Side-chain swaps in a nanobody directed at an AraC/XylS-type protein

The target was an HTH araC/xylS-type domain-containing protein from Bacteroidota.

Target sequence: MTNVIEETILPTILVSDIDNAKREGIYRMSDVQLMQKVYDYILDNLDKPLPTLKELSRIFGTNEYKLKYGFKYLFKTSIYQFYNIKRLKKAHLLIQQTTIQLKEIALMFGFTTYPNFSKAFKKLFGYSPNDIKRKL

Starting nanobody, numbered sequentially along the chain: EVQLVESGGGLVQAGGSLRLSCAASGFTIRHYMMYWYRQAPGKEREWVAAIINRRMPVYADSVKGRFTISRDNSKNTVYLQMNSLKPEDTAVYYCNVAPIFDDEPVKTYWGQGTQVTVSS

Modelled complex:
């Protein structure tokens, strides 16, 4: 009982994308599984500051090169961009789907001030959090 | 095919407790935000609780301190523990999954829900 599009695509994309790269020994299946664990870690910790590449490499028992380039190769975005975009997209969903105050939503995702949240949000979506019609 | 099936509703006296379950199939809930809503007769559907990840539950003001949302990713299931129930909590309760905003075609899926009736 697996598979939303994100999880189904990740295993399929990872296998198909790295088959050509494996001739150099750069991306083994263990490296693919490692990057999936990093992916899951980031999504499980969107309320916390993103660790540095050095800290992540220590947590996952790898080097910064594999982490930086492996993640970007497999997921088509940098670790930092992935973290930032996912925080803002989940914040967007909370604004649409709930009655939680906008300042509270910003704090939930680790934005220390509302202006910083609003600025980052507008940069990604092209409109401010206040412009969203809230459901119910 | 995505399905969400609510269960665990029933008739309970005020002050009582119920635990609702939402079993998901057709997708893995782990990284999706999961929601509970409710709809009383003649009223608009209202948000009750959401869970982003295991450490990030959020609640509507009317249920804070009485309701607890949780998720068990290994069972692909979301729960709503409802304590200190009041007649005002009487409604059909629905779970829901938040769509991914990106290039995924997203449909909000509403099942039949589960009836909760709180008598005074």
């Amino acid at each position: 009982m697996t598979n939303v599009i994100e999880e189904t695509i990740l295993p399929t994309i990872l296998v198909s994308d790295i088959d050509n790269a494996k001739r150099e020994g750069i991306y083994r299946m263990s490296d693919v599984q490692l990057m999936q664990k990093v992916y899951d870690y980031i999504l499980d910790n969107l309320d916390k500051p993103l660790p540095t590449l050095k800290e992540l490499s220590r947590i996952f028992g790898t080097n910064e090169y594999k982490l930086k380039y492996g993640f970007k190769y497999l997921f088509k975005t940098s670790i930092y961009q992935f973290y930032n975009i996912k925080r803002l997209k989940k914040a967007h969903l909370l604004i649409q789907q709930t009655t939680i105050q906008l300042k509270e939503i910003a704090l939930m995702f680790g934005f220390t001030t509302y202006p910083n949240f609003s600025k980052a949000f507008k940069k990604l979506f092209g409109y401010s959090p206040n412009d969203i019609k809230r459901k119910l | 095919e995505v399905q969400l099936v609510e269960s665990g509703g029933g008739l309970v006296q005020a002050g009582g407790s119920l635990r609702l379950s939402c079993a998901a199939s057709g997708f893995t809930i782990r990284h999706y935000m999961m929601y509970w809503y409710r709809q009383a007769p003649g009223k608009e559907r209202e948000w009750v609780a959401a869970i982003i990840n295991r450490r990030m539950p959020v609640y509507a003001d009317s249920v804070k301190g009485r309701f607890t949302i949780s998720r068990d990713n290994s069972k692909n299931t979301v729960y709503l523990q409802m304590n200190s129930l009041k007649p005002e909590d009487t409604a059909v309760y629905y779970c829901n999954v938040a769509p991914i905003f990106d290039d995924e075609p997203v449909k909000t899926y509403w099942g039949q829900g589960t009836q909760v009736t709180v008598s005074s």

All structures and outcomes described here were computed, and none was measured in an assay.

The first design put phenylalanine in place of the binder's Met56 (CDR2) and leucine in place of its Ile100 (CDR3). Met56 had rested against target Asp47, Met108 and Phe109, while Ile100 had no lasting partner. Relative to the starting nanobody, which served as the reference, the pair was predicted to be very harmful. Phe56 kept only Asp47, and Leu100 grazed target Leu93. A rigid ring may fit this hydrophobic patch less well than a flexible chain.

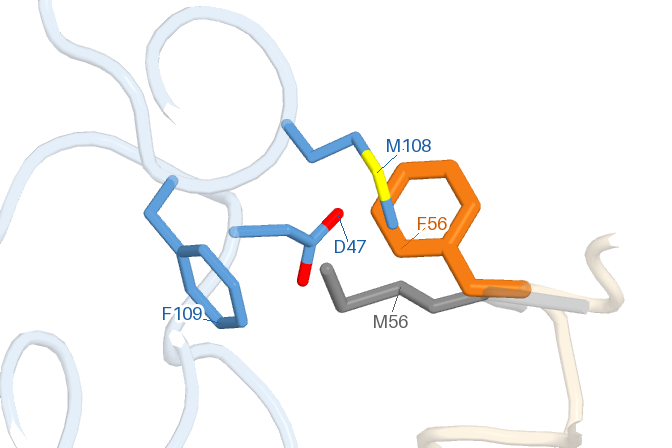
Phenylalanine in place of Met56 near target Asp47, Met108 and Phe109, with the old side chain gray, the new one orange and target residues blue. The close-ups each come from a single predicted structure, whose polar contacts are dashed; the text goes by what most predictions agree on, which may be fewer bonds.

Next came glutamate in place of Tyr35 (CDR1), which lay against target Gln97 and Thr98, and asparagine in place of Phe101 (CDR3), which lay against target His92 and Phe125. These swaps were predicted to be strongly harmful. Glu35 only brushed Gln97, Asn101 lost both partners, and framework Tyr37 lost its hydrogen bond to the target's Gln97 backbone. Placing a charge beside the target's leucine-rich helix was a plausible cause.

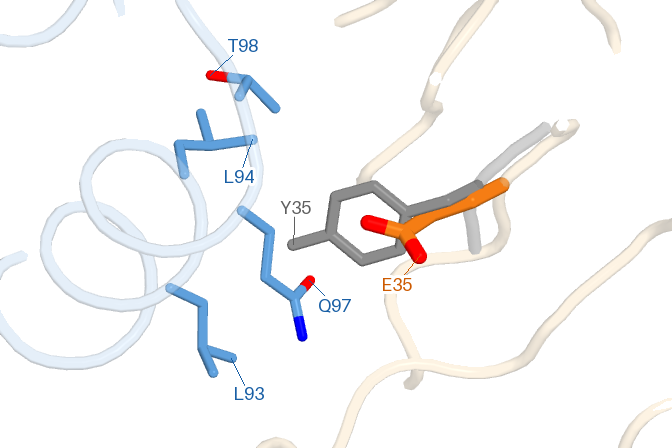
Glutamate in place of Tyr35, with target Leu93, Leu94, Gln97 and Thr98.

Another design combined methionine in place of Tyr35 with alanine in place of Tyr32, a CDR1 residue without a stable contact. The combination was predicted to be harmless. Met35 held target Gln97 but not Thr98, and Ala32 skimmed Lys90. The binder settled differently, with its Ile52 reaching target Lys90 and Phe109, which perhaps offset the losses.

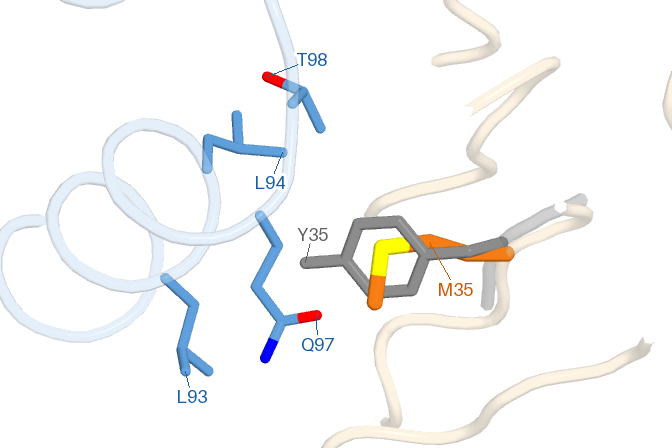
Methionine in place of Tyr35, with target Leu93, Leu94, Gln97 and Thr98.

Asparagine in place of Gly26, which touched nothing consistently, was paired with glycine in place of Arg55. This CDR2 arginine had formed a salt bridge with target Asp47 and hydrogen bonds to Asn45 and the Asp44 backbone, despite the nearby positive charge of Lys48. The result was predicted to be harmful. Gly55 retained none of these interactions, the binder moved, and Asn26 only grazed target Thr2 and Asn3. Losing the polar network was the likelier cause.

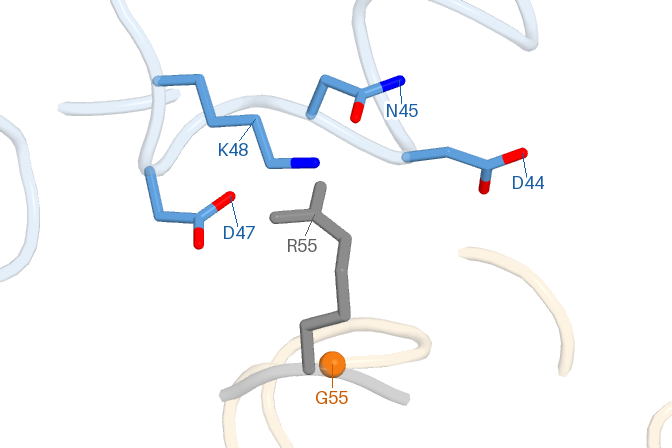
Glycine in place of Arg55, with target Asp44, Asn45, Asp47 and Lys48.

The fifth design carried methionine in place of Phe27 (CDR1), which had no regular partner, and leucine in place of Val58 (CDR2), which met target Ile100 and Met108. It was predicted to be highly harmful. Met27 stayed out of contact, while Leu58 kept both neighbors and added target Leu94, so the contacts did not explain the outcome.

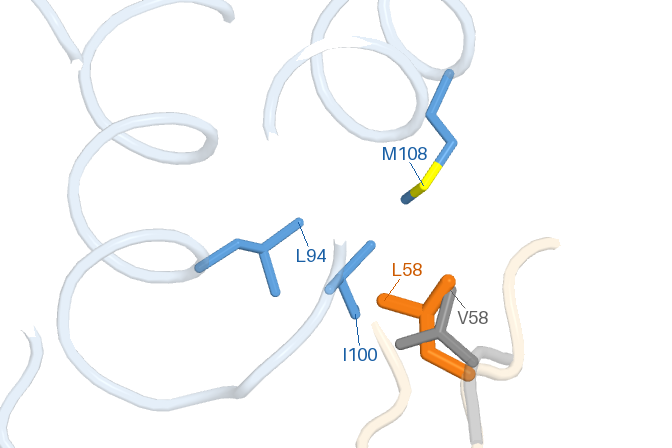
Leucine in place of Val58, with target Leu94, Ile100 and Met108.

Within CDR2, leucine in place of Ile52, a neighbor of target Leu94, accompanied methionine in place of Arg55, the partner of target Asp44, Asn45 and Asp47. Together they were predicted to be harmful. Leu52 added target Met108, but Met55 held nothing, and the repositioned binder lost the contact between its Met56 and target Phe109. As with glycine, this suggested that position 55 needed charge and hydrogen-bond donors, which length alone could not supply.

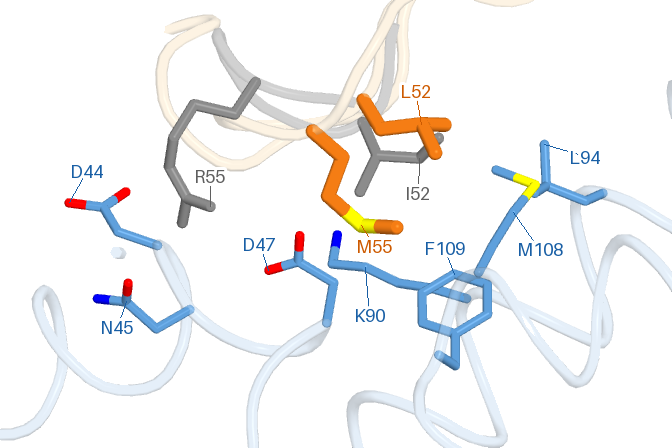
Leucine in place of Ile52 and methionine in place of Arg55, with target residues including Asp44, Asp47, Leu94 and Met108.

In CDR3, one design had leucine in place of Pro99, which sat against target Leu93, and glutamate in place of Phe101, which met target His92 and Phe125. These swaps were predicted to be helpful, and the design became the reference. Leu99 made no lasting contact and Glu101 only brushed target Lys89. However, the binder shifted, bringing its Ile52 to target Met108, its Arg55 against Lys48 and its Asn96 into a hydrogen bond with Gln97. The benefit may have come from this reseating.

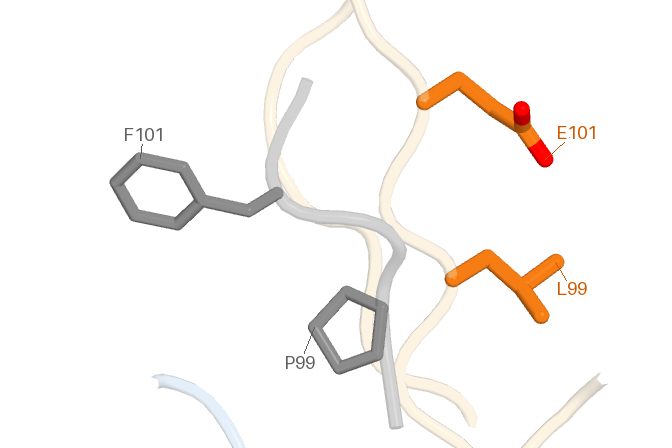
Leucine in place of Pro99 and glutamate in place of Phe101, with the old binder overlaid on the new pose and no target residue near enough to draw.

Tyrosine in place of Arg30 and leucine in place of Tyr35 followed, both in CDR1. Arg30 had touched target Asp40 and formed a salt bridge with Asp44, while Tyr35 now covered target Leu94, Gln97 and Thr98. Their joint effect was predicted to be harmful. Tyr30 met target Val4 and hydrogen-bonded to Asp44, Leu35 kept only Gln97, and the binder's Arg55 lost its salt bridge. A neutral ring probably suited the aspartates less well, although either swap could have been responsible.

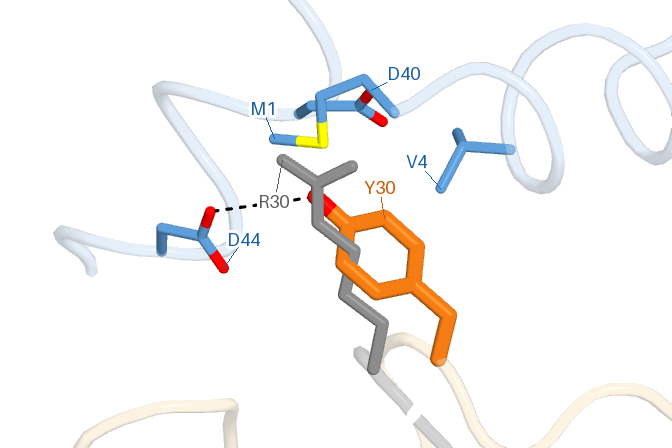
Tyrosine in place of Arg30, with target Met1, Val4, Asp40 and Asp44.

The ninth design used lysine in place of Arg30, again removing the partner of target Asp40 and Asp44, and methionine in place of Tyr32, which lightly touched target Lys90. It was predicted to be harmless and was not retained. Lys30 formed a salt bridge with Asp40, and Met32 grazed target Glu7. Either positive side chain appeared adequate at position 30.

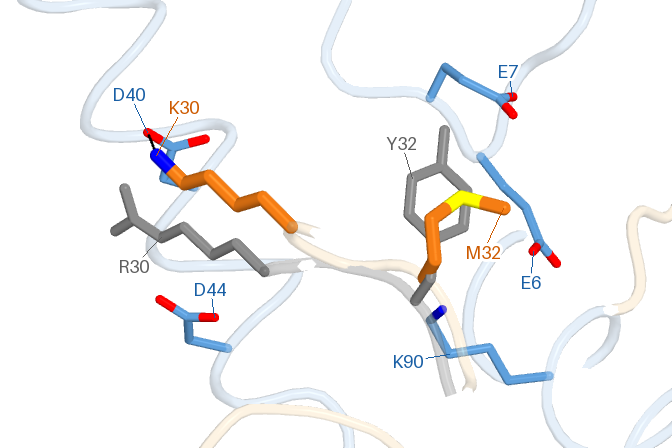
Lysine in place of Arg30 and methionine in place of Tyr32, with target Glu6, Glu7, Asp40, Asp44 and Lys90.

Glutamate in place of Tyr32, at the edge of target Lys90, was combined with proline in place of Arg54, a CDR2 residue with no persistent contact. The pair was predicted to be helpful and joined Leu99 and Glu101 in the reference. Glu32 still only skimmed Lys90, and Pro54 had no partner, leaving the gain unexplained by contacts. Attraction to the lysine or a stiffer loop may have contributed.

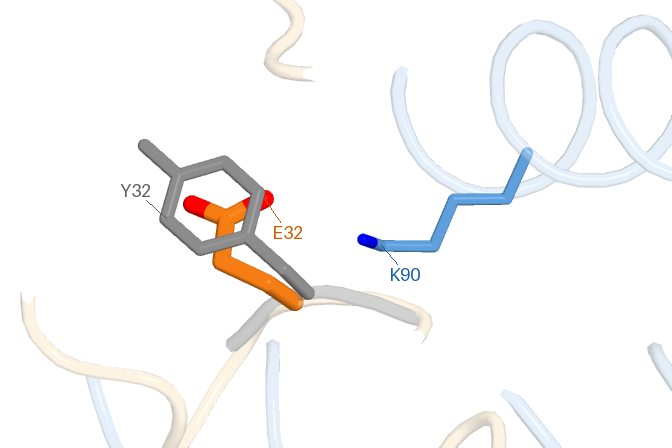
Glutamate in place of Tyr32, with target Lys90.

Valine was then tried in place of Met33 (CDR1), which spanned target Lys90, Leu93 and Leu94, along with isoleucine in place of Val106 (CDR3), which met Leu93. Both together were predicted to be harmless. Ile106 kept Leu93, whereas the shorter Val33 reached only Lys90. Full coverage of the leucines from position 33 seemed dispensable.

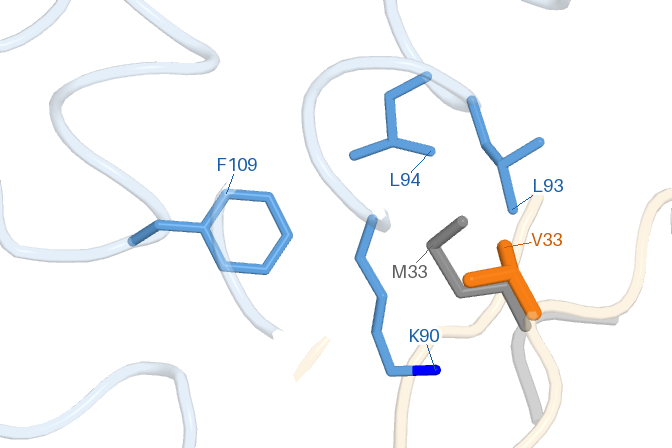
Valine in place of Met33, with target Lys90, Leu93, Leu94 and Phe109.

The twelfth design had tyrosine in place of His31 (CDR1) and leucine in place of Met56. His31 had hydrogen-bonded to target Asp40 and Asp44, leaned on Leu43 and made a backbone hydrogen bond to Lys90, and Met56 had touched Asp47 and Met108. The change was predicted to be harmful. Tyr31 lost the bond to Asp44, Leu56 kept only Met108, and the binder's Arg30 let go of Asp40. A weaker hold on the aspartates was a likely reason.

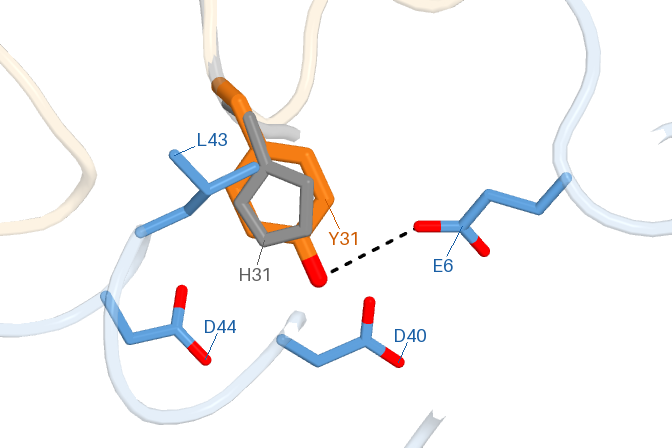
Tyrosine in place of His31, with target Glu6, Asp40, Leu43 and Asp44.

Aspartate in place of Asn53 (CDR2) came with glutamate in place of Asp102 (CDR3). Asn53 had brushed target Asp44 and Asp47, and Asp102 had brushed target Lys86. This design was predicted to be very harmful. Asp53 lay at the edge of target Leu43 and Asp44, and Glu102 had no partner. Repulsion between Asp53 and the target's aspartates offered the simplest explanation.

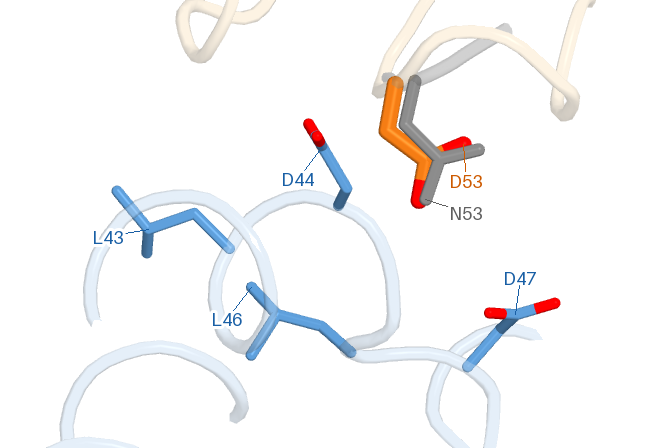
Aspartate in place of Asn53, with target Leu43, Asp44, Leu46 and Asp47.

Histidine in place of the same lightly engaged Asn53 was paired with glutamine in place of Met33, the neighbor of target Lys90, Leu93 and Leu94. The two were predicted to be harmless, and the reference stood. His53 rested on target Asp47, apparently tolerated because it added no negative charge. Gln33 gave up the leucines but hydrogen-bonded to the Lys90 backbone, which may have compensated.

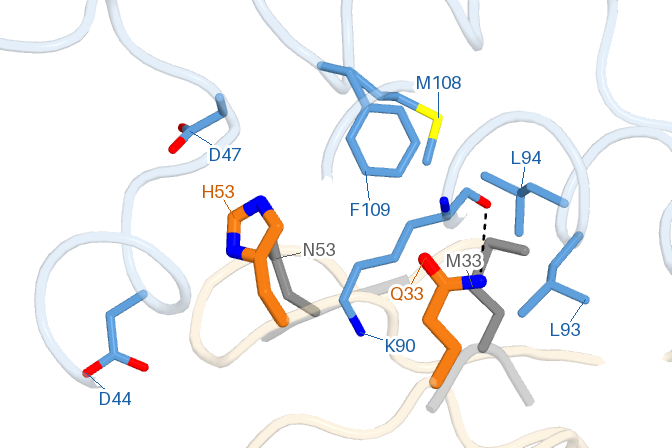
Glutamine in place of Met33 and histidine in place of Asn53, with target residues including Asp47, Lys90, Leu93 and Leu94.

A further design put isoleucine in place of Met33, over target Lys90, Leu93 and Leu94, and leucine in place of Asp103, an unengaged CDR3 residue. It was predicted to be helpful and became the reference. Ile33 kept all of the methionine's partners, while Leu103 remained unengaged. A less flexible hydrophobic side chain may have suited position 33, but the contacts did not reveal which swap mattered.

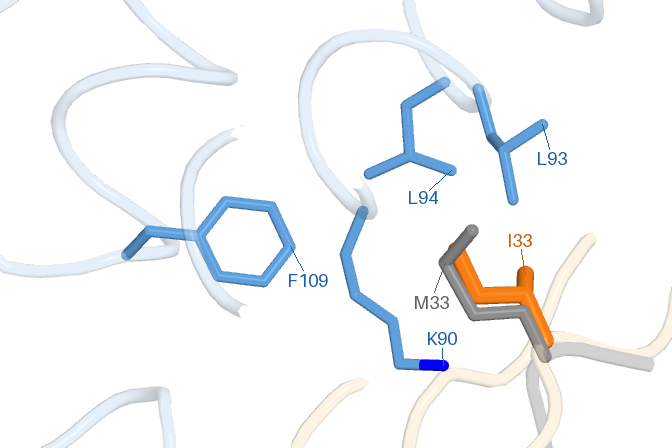
Isoleucine in place of Met33, with target Lys90, Leu93, Leu94 and Phe109.

That design was the best overall, with a confidently modelled interface and predicted binding far better than at the start. It carried Glu32, Ile33, Pro54, Leu99, Glu101 and Leu103.

Final sequence: EVQLVESGGGLVQAGGSLRLSCAASGFTIRHEIMYWYRQAPGKEREWVAAIINPRMPVYADSVKGRFTISRDNSKNTVYLQMNSLKPEDTAVYYCNVALIEDLEPVKTYWGQGTQVTVSS

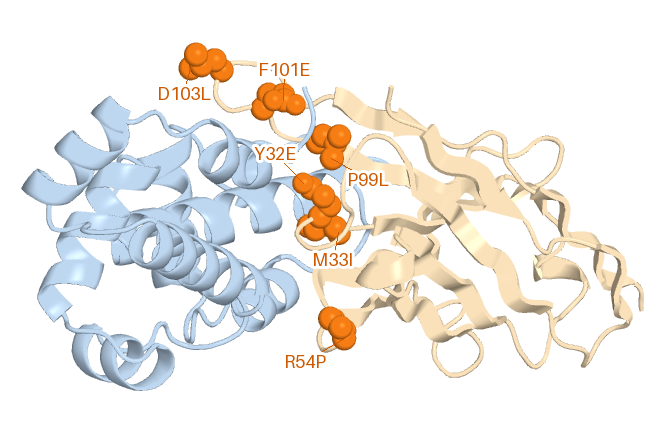
The final complex, with the target pale blue, the binder pale orange and side chains that differ from the start as orange spheres.

Because swaps came in pairs, preferences at single positions remained inferences. Against the target's acidic Asp40, Asp44 and Asp47, the predictions favored positive charge and hydrogen-bond donors on the binder: arginine or lysine at 30, histidine at 31 and arginine at 55. Against target Leu93, Leu94, Ile100, Met108 and Phe109, they favored the binder's hydrophobic Ile33, Ile52, Met56 and Val58, although position 33 also tolerated valine and glutamine. Binder Tyr35, Tyr37, Trp47 and Asn96 held the target stretch from Gln97 to Ile100, with methionine tolerated at 35. Most retained swaps made little direct contact, suggesting that loop shape and overall charge also counted. The predictions argued against negative charge at binder positions 35 and 53, loss of positive charge at 30 or 55, tyrosine at 31, phenylalanine or leucine at 56, and leucine at 35 or 58.